Client: The target is the fungal GPN-loop GTPase 3, with this sequence: MGRHCQLVMGPAGSGKSTFCATMMTHCQATKRRVHLVNLDPAAEHFEYEPTIDIRELITLEDVMDELGYGPNGGLIYCLEFLLNNLDWLEEEIGNYDDDYLIFDCPGQIELYTHFPIMRRICESLRLWNMSICGVYCLESQFMEDKSKYFSGVLSAMSAMVNLEIPHVNVMTKMDLVEGDYGNINKEEEEEDEKMEGETDEDEKERRRRRRRRRMEKALAKREVDRYLDPDPMLIADEAGKVEGLYGAASPSSMKFKALNQAIVQLIDDYSMVSFIPLNITDEDSVEYVLSSVDHAMQYGEDLEPKEPDDAVEYDDE

The starting minibinder is: SELAEYQEKLRMAMLILAGYFIQYLEEEEDEELKDRLLDMIEVALAEFRRLKKKVDRLEAEAAANQ

Predicted structure:
Amino acid sequence: MGRHCQLVMGPAGSGKSTFCATMMTHCQATKRRVHLVNLDPAAEHFEYEPTIDIRELITLEDVMDELGYGPNGGLIYCLEFLLNNLDWLEEEIGNYDDDYLIFDCPGQIELYTHFPIMRRICESLRLWNMSICGVYCLESQFMEDKSKYFSGVLSAMSAMVNLEIPHVNVMTKMDLVEGDYGNINKEEEEEDEKMEGETDEDEKERRRRRRRRRMEKALAKREVDRYLDPDPMLIADEAGKVEGLYGAASPSSMKFKALNQAIVQLIDDYSMVSFIPLNITDEDSVEYVLSSVDHAMQYGEDLEPKEPDDAVEYDDE
Amino acid sequence: SELAEYQEKLRMAMLILAGYFIQYLEEEEDEELKDRLLDMIEVALAEFRRLKKKVDRLEAEAAANQ
């Protein structure tokens, strides 16, 4: 039983497509047989062309144009159509037996909270003897907008709870954050260079500036870590700031407190929601993410000294 | 089993609560809807907490019997 798949999820702008392309490229470079499966009937283009594509079965555009659905209702229709035609998906996957699959899934949160559609897809994959890991992507720039960040955290928790499969959360585009650290390091390099005609007082000021920048770098790293491992104090800090999560005005401070307590309790109860940072320019970062997904679905744990496959096949008849 | 039954109820209560929160956090304009969502969150939170306590107790009982 060697079939394994990732179910890659995340909202628009989460870096999901870049994650899929990065995993495809890395797996091929390490000689893993891998295929991209598009399950988003609204997808328009891919950095890496899918091998199996739901748009060959049904598209959101056709459903909206021909049946008059809105975008959300049309998406639900497309995926229910897939559920009624799972023989198509089973046949397409069967062309790549024993290969590693990466599923690019639709990001609409309703599929993971209100409708059992993605759960039913996961159940079918399990019936087809696939080992599954869910991967939820959130983009690092979401950290700049607390409402988007916490909505993303709750969406990741919802996917984890609803699908009941091994689950990994990834913070994508961390190269943008590390670029900020790189700029600080470059400024430190420039400050360390002596200037022609520098006095003793100039040298003291240069050393003070270097110490200050090192302190700023350490503080920035701690702030990022609070978002990677959601800290209840981050929510409490936001509650102390006017309208951080709740807009410019709240009609009731009692409701505002109840909302904060509920969010804190959800995060505390599901404290295993943490994000693995992904920097696509760092091969060790990419390998760590893939290794984390592989361990979550026990990929490779059955690869003790290999035996001929025919012995296992015969016993199942 | 009673534990498995309540674990499923807790899972659904969490998803309902999270769904209302997500709707609240994403709604930018309709203040009347946001007020109703806060009321719904209060009710959903109470049910989630009740089920969480029940599951915690059942899990403790199952562990003690092993």

Consultant: All the structures and binding effects discussed here are computed predictions, not measurements.

Client: The first mutant is Y24->E. In the binder's first helix, Y24 rests against the target's Y246 and L259. What does glutamate do there?

Consultant: It is predicted to destabilize the complex severely. The mutant has no reliable docked structure, so its contacts are unknown. Probably a short, charged side chain cannot replace an aromatic ring against these largely nonpolar neighbours. The starting design remains the reference, meaning the best design so far, on which each new mutant is built.

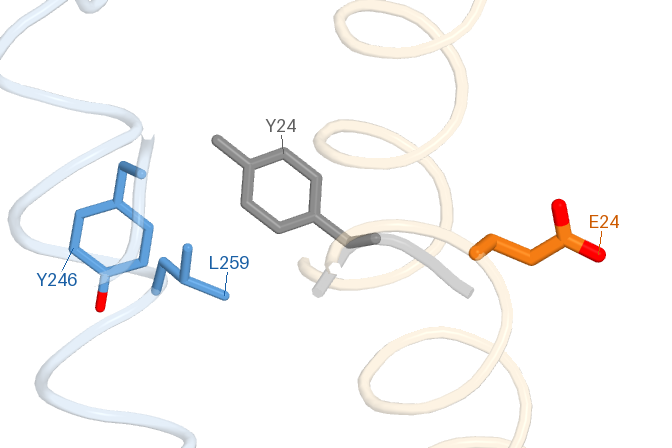
Y24->E is overlaid on the reference pose, with the old side chain gray, the new one orange, and the target's Y246 and L259 blue. Throughout, dashed lines are the polar contacts of just the one model drawn; only those that persist from model to model count as bonds in the text.

Client: Next door, the binder's Q23 only grazes the target's H114. How does Q23->H fare?

Consultant: It ranks about level with the reference and is not kept. The histidine forms a hydrogen bond to the target's E110, but a polar contact may gain little more than it costs to displace water from both partners.

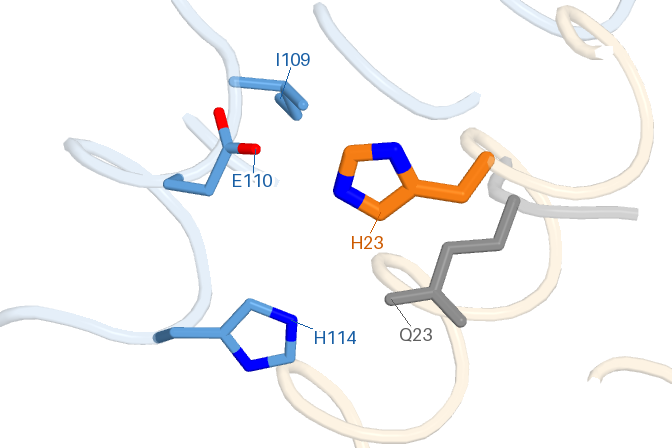
Q23->H is shown with the target's I109, E110 and H114.

Client: What about L15->M? This first-helix leucine sits against the target's S158, V161 and N162.

Consultant: The modelled interaction gets weaker, so leucine stays. Methionine keeps the contact with N162 but loses S158 and V161. It is also hydrophobic, yet its slender, flexible chain seems to fill this spot less well than branched leucine.

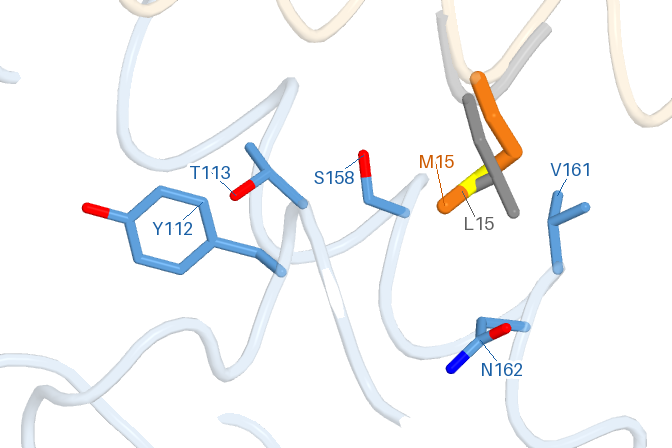
L15->M is shown with the target's Y112, T113, S158, V161 and N162.

Client: Further along that helix, F21 lies among the target's L154, L259, A262, I263 and L266. What happens with F21->P?

Consultant: That mutant ranks far lower and is dropped. It cannot be placed on the target with confidence. Proline takes a large side chain away from a hydrophobic patch, and it also lacks the backbone amide hydrogen that a helix uses for hydrogen bonding. Either effect could be responsible.

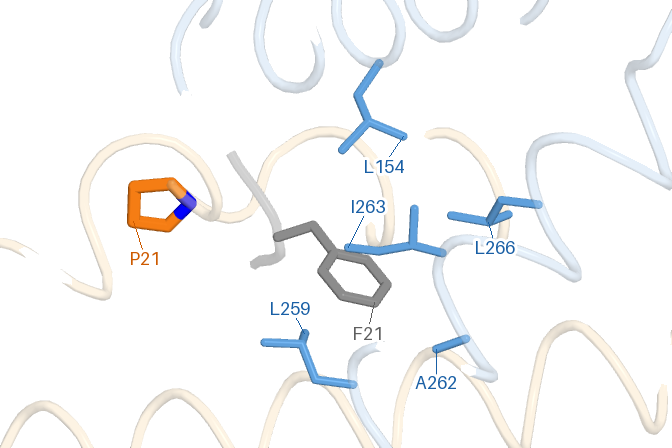
F21->P is overlaid on the reference pose beside the target's L154, L259, A262, I263 and L266.

Client: Back at the binder's L15, with its contacts to the target's S158, V161 and N162, what does L15->K give?

Consultant: It is predicted to bind much more weakly, and the reference stands. No dependable binding arrangement emerges. A likely cause is the cost of partly burying lysine's charge where none of leucine's partners offers an opposite one.

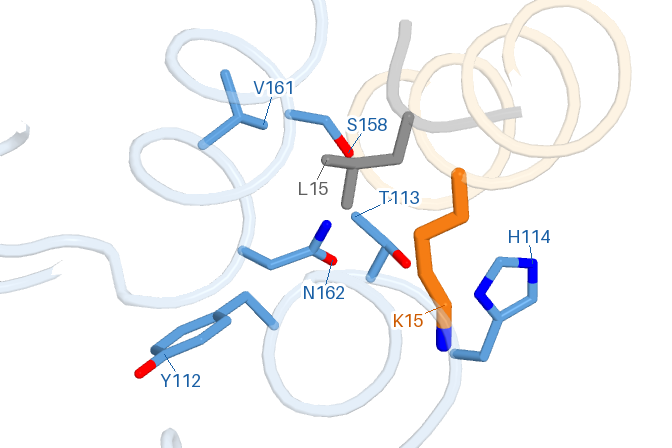
L15->K appears with nearby target residues, including S158, V161 and N162.

Client: And I22->E? In the first helix, I22 touches the target's I109, L154 and S155.

Consultant: The modelled interface deteriorates sharply, so isoleucine is retained. The mutant's placement is too uncertain to read contacts from. I109 and L154 are hydrophobic, and a carboxylate pressed against them would presumably shed water with little in return.

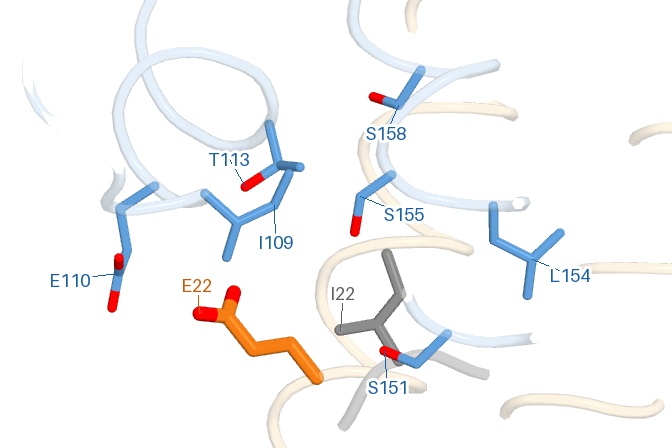
I22->E appears among target residues including I109, E110, L154 and S155.

Client: How does L15->F compare, with a ring replacing the leucine that meets the target's S158, V161 and N162?

Consultant: It ranks lower and is set aside. Phenylalanine touches the same residues, so the contacts alone do not explain the loss. Taken with methionine and lysine, it suggests that this site is sensitive to shape as well as hydrophobicity.

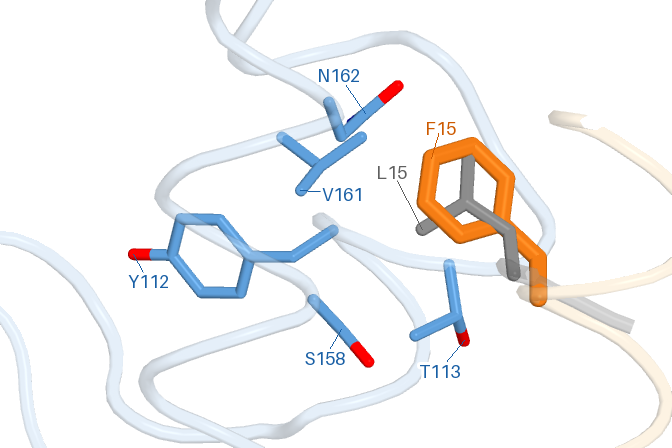
L15->F is drawn with the target's Y112, T113, S158, V161 and N162.

Client: One helical turn earlier, the binder's R11 leans on the target's V161 and E164 and forms a salt bridge with E164, though it also lies near the target's positive R119. What does R11->Y do?

Consultant: The mutation is predicted to destabilize the complex, and arginine stays. Tyrosine keeps V161 and reaches the target's Y270, but the E164 contact is gone. The salt bridge appears to be worth more than the new packing and any relief from repulsion by R119.

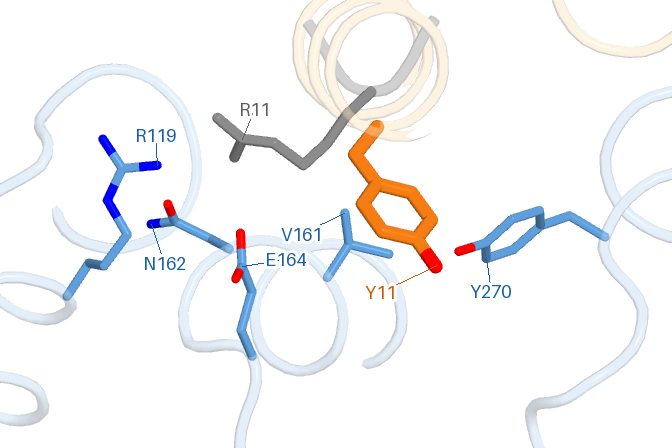
R11->Y is shown with the target's R119, V161, N162, E164 and Y270.

Client: And R11->F, replacing that same arginine beside the target's V161 and E164?

Consultant: This mutant is predicted to bind more weakly, leaving the reference unchanged. Its docking is uncertain, so I cannot describe new contacts. Neither aromatic residue can form a salt bridge with E164, which may explain both results.

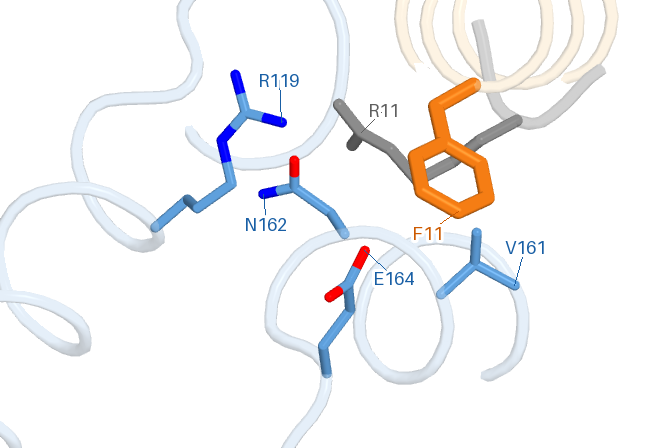
R11->F is shown with the target's R119, V161, N162 and E164.

Client: Near the end of the first helix, E26 hydrogen-bonds to the target's S151. What comes of E26->Q?

Consultant: The modelled interaction gets stronger, and this mutant becomes the reference. Glutamine still bonds to S151, so no new contact accounts for the gain. Plausibly a neutral amide makes that bond at a lower cost in lost hydration than a carboxylate does.

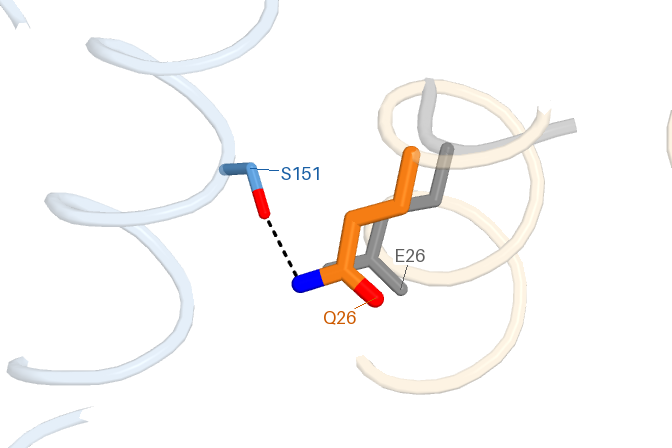
E26->Q is drawn beside the target's S151.

Client: In the binder's second helix, F48 lies against the target's L266 and Y270. How does F48->Y do?

Consultant: It is predicted to stabilize the complex, so the reference now carries both Q26 and Y48. The ring stays on L266 and trades Y270 for the target's D269, with which it also forms a hydrogen bond. The added hydroxyl probably helps by supplying a polar link while the ring continues to cover nonpolar surface.

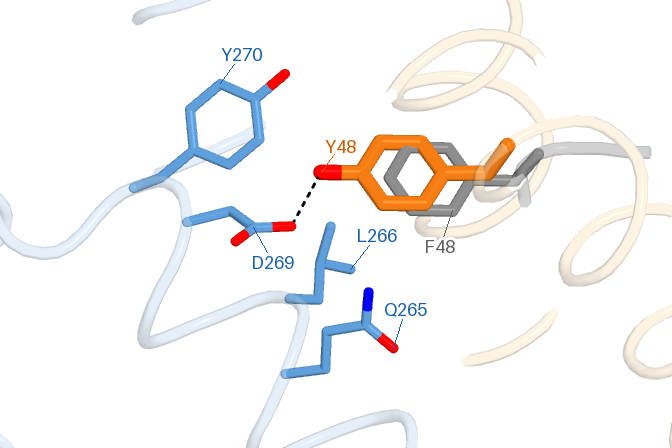
F48->Y appears with the target's Q265, L266, D269 and Y270.

Client: With that tyrosine touching the target's L266 and bonded to D269, what is the effect of Y48->H?

Consultant: The modelled interface deteriorates, and tyrosine is kept. Histidine contacts and hydrogen-bonds to the target's Y270, leaving L266 and D269. The binder's R49 also loses its hydrogen bond to the target's Q265. The smaller, more polar ring seems unable to span the surface that tyrosine covers.

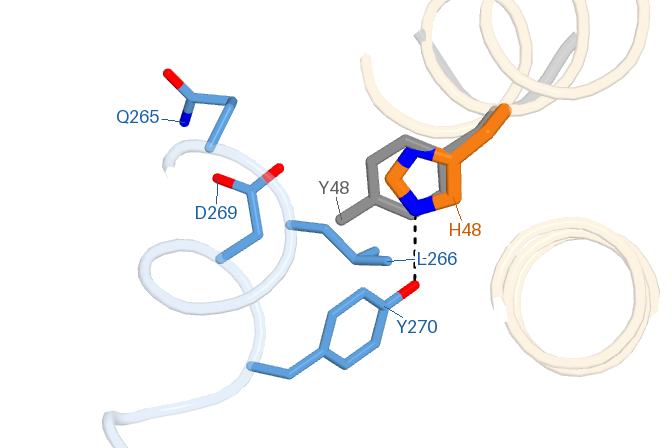
Y48->H appears with the target's Q265, L266, D269 and Y270.

Client: What about F21->I, at the first-helix phenylalanine surrounded by the target's L154, L259, A262, I263 and L266?

Consultant: It is predicted to bind much more tightly, and I21 joins Q26 and Y48 in the reference. Isoleucine keeps those neighbours except L266. Elsewhere, the binder's L17 gains contact with the target's A262, the binder's L38 reaches the target's F256, and the binder's D35 forms a salt bridge with the target's K255. My inference is that a smaller hydrophobic residue lets both helices settle more snugly while, unlike proline, preserving the helical backbone.

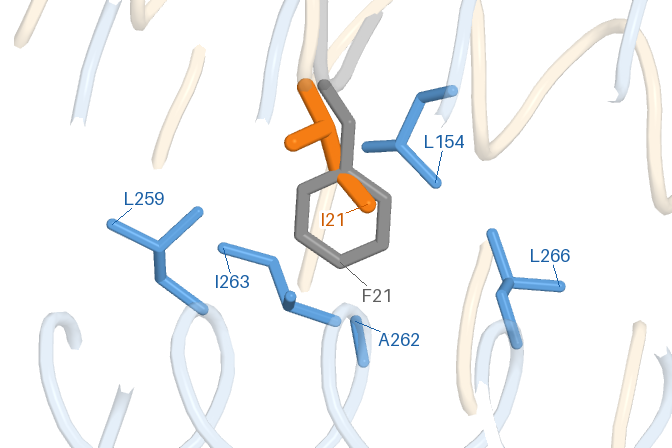
F21->I is shown with the target's L154, L259, A262, I263 and L266.

Client: In the second helix, K52 rests against the target's D269. How does K52->R turn out?

Consultant: The modelled interaction is essentially unchanged, so lysine stays. Arginine only brushes D269. Both side chains are positive, and the exact fit here may matter little.

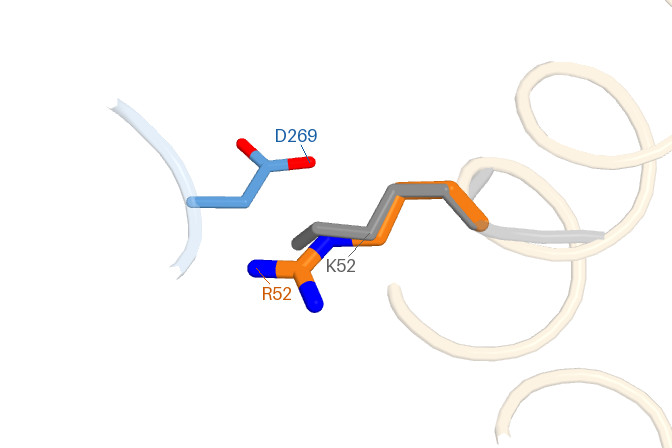
K52->R is drawn beside the target's D269.

Client: In the first helix, A18 makes only faint contact with the target's S158 and L266. What does A18->F do?

Consultant: It ranks lower and is not carried forward. Phenylalanine presses against the target's L154, M157, S158, V161 and L266, but the binder's M14 loses its packing with M157, and the binder's Y48 loses its packing with the target's D269. The ring may act as a wedge, gaining local contacts while disturbing the fit around it.

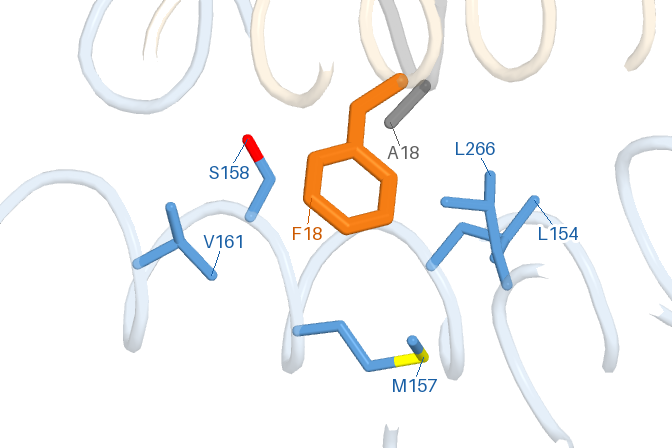
A18->F is shown with the target's L154, M157, S158, V161 and L266.

Client: Which design comes out best overall?

Consultant: F21->I + E26->Q + F48->Y, which ranks far higher than the start and has a confidently predicted interface. Its sequence is: SELAEYQEKLRMAMLILAGYIIQYLQEEEDEELKDRLLDMIEVALAEYRRLKKKVDRLEAEAAANQ

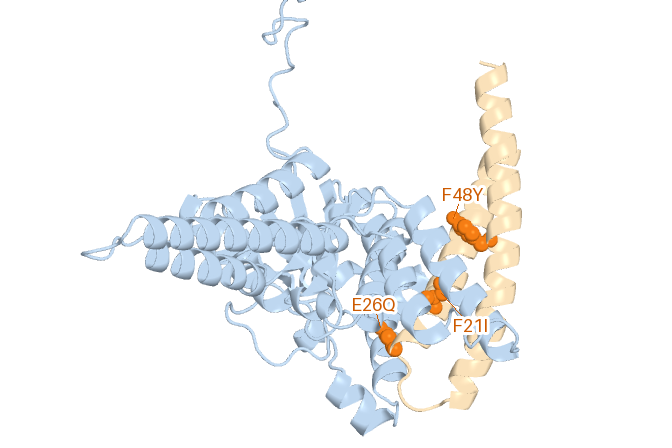
The whole final complex is shown with the target pale blue, the binder pale orange, and the side chains that differ from the start as orange spheres.

Client: So what does this target want from a binder?

Consultant: The predictions favor a first helix with a closely fitted hydrophobic face: leucine at 15, small alanine at 18, isoleucine at 21 and 22, and tyrosine at 24. The binder's M14, L17, L25, L38 and L45 add packing in the model, though no mutant tests them.

Around that core, they favor arginine at 11 for the target's E164, neutral glutamine at 26 for its S151, and tyrosine at 48 for its L266 and D269. Binder positions 23 and 52 tolerate the mutations tried, with no clear gain.

They disfavor lysine at 15, glutamate at 22 or 24, proline at 21, aromatic replacements at 11 and histidine at 48. They also warn against treating hydrophobic residues as interchangeable. Methionine ranks below leucine at 15, and phenylalanine ranks below a smaller side chain at 15, 18 and 21, even where it touches more of the target.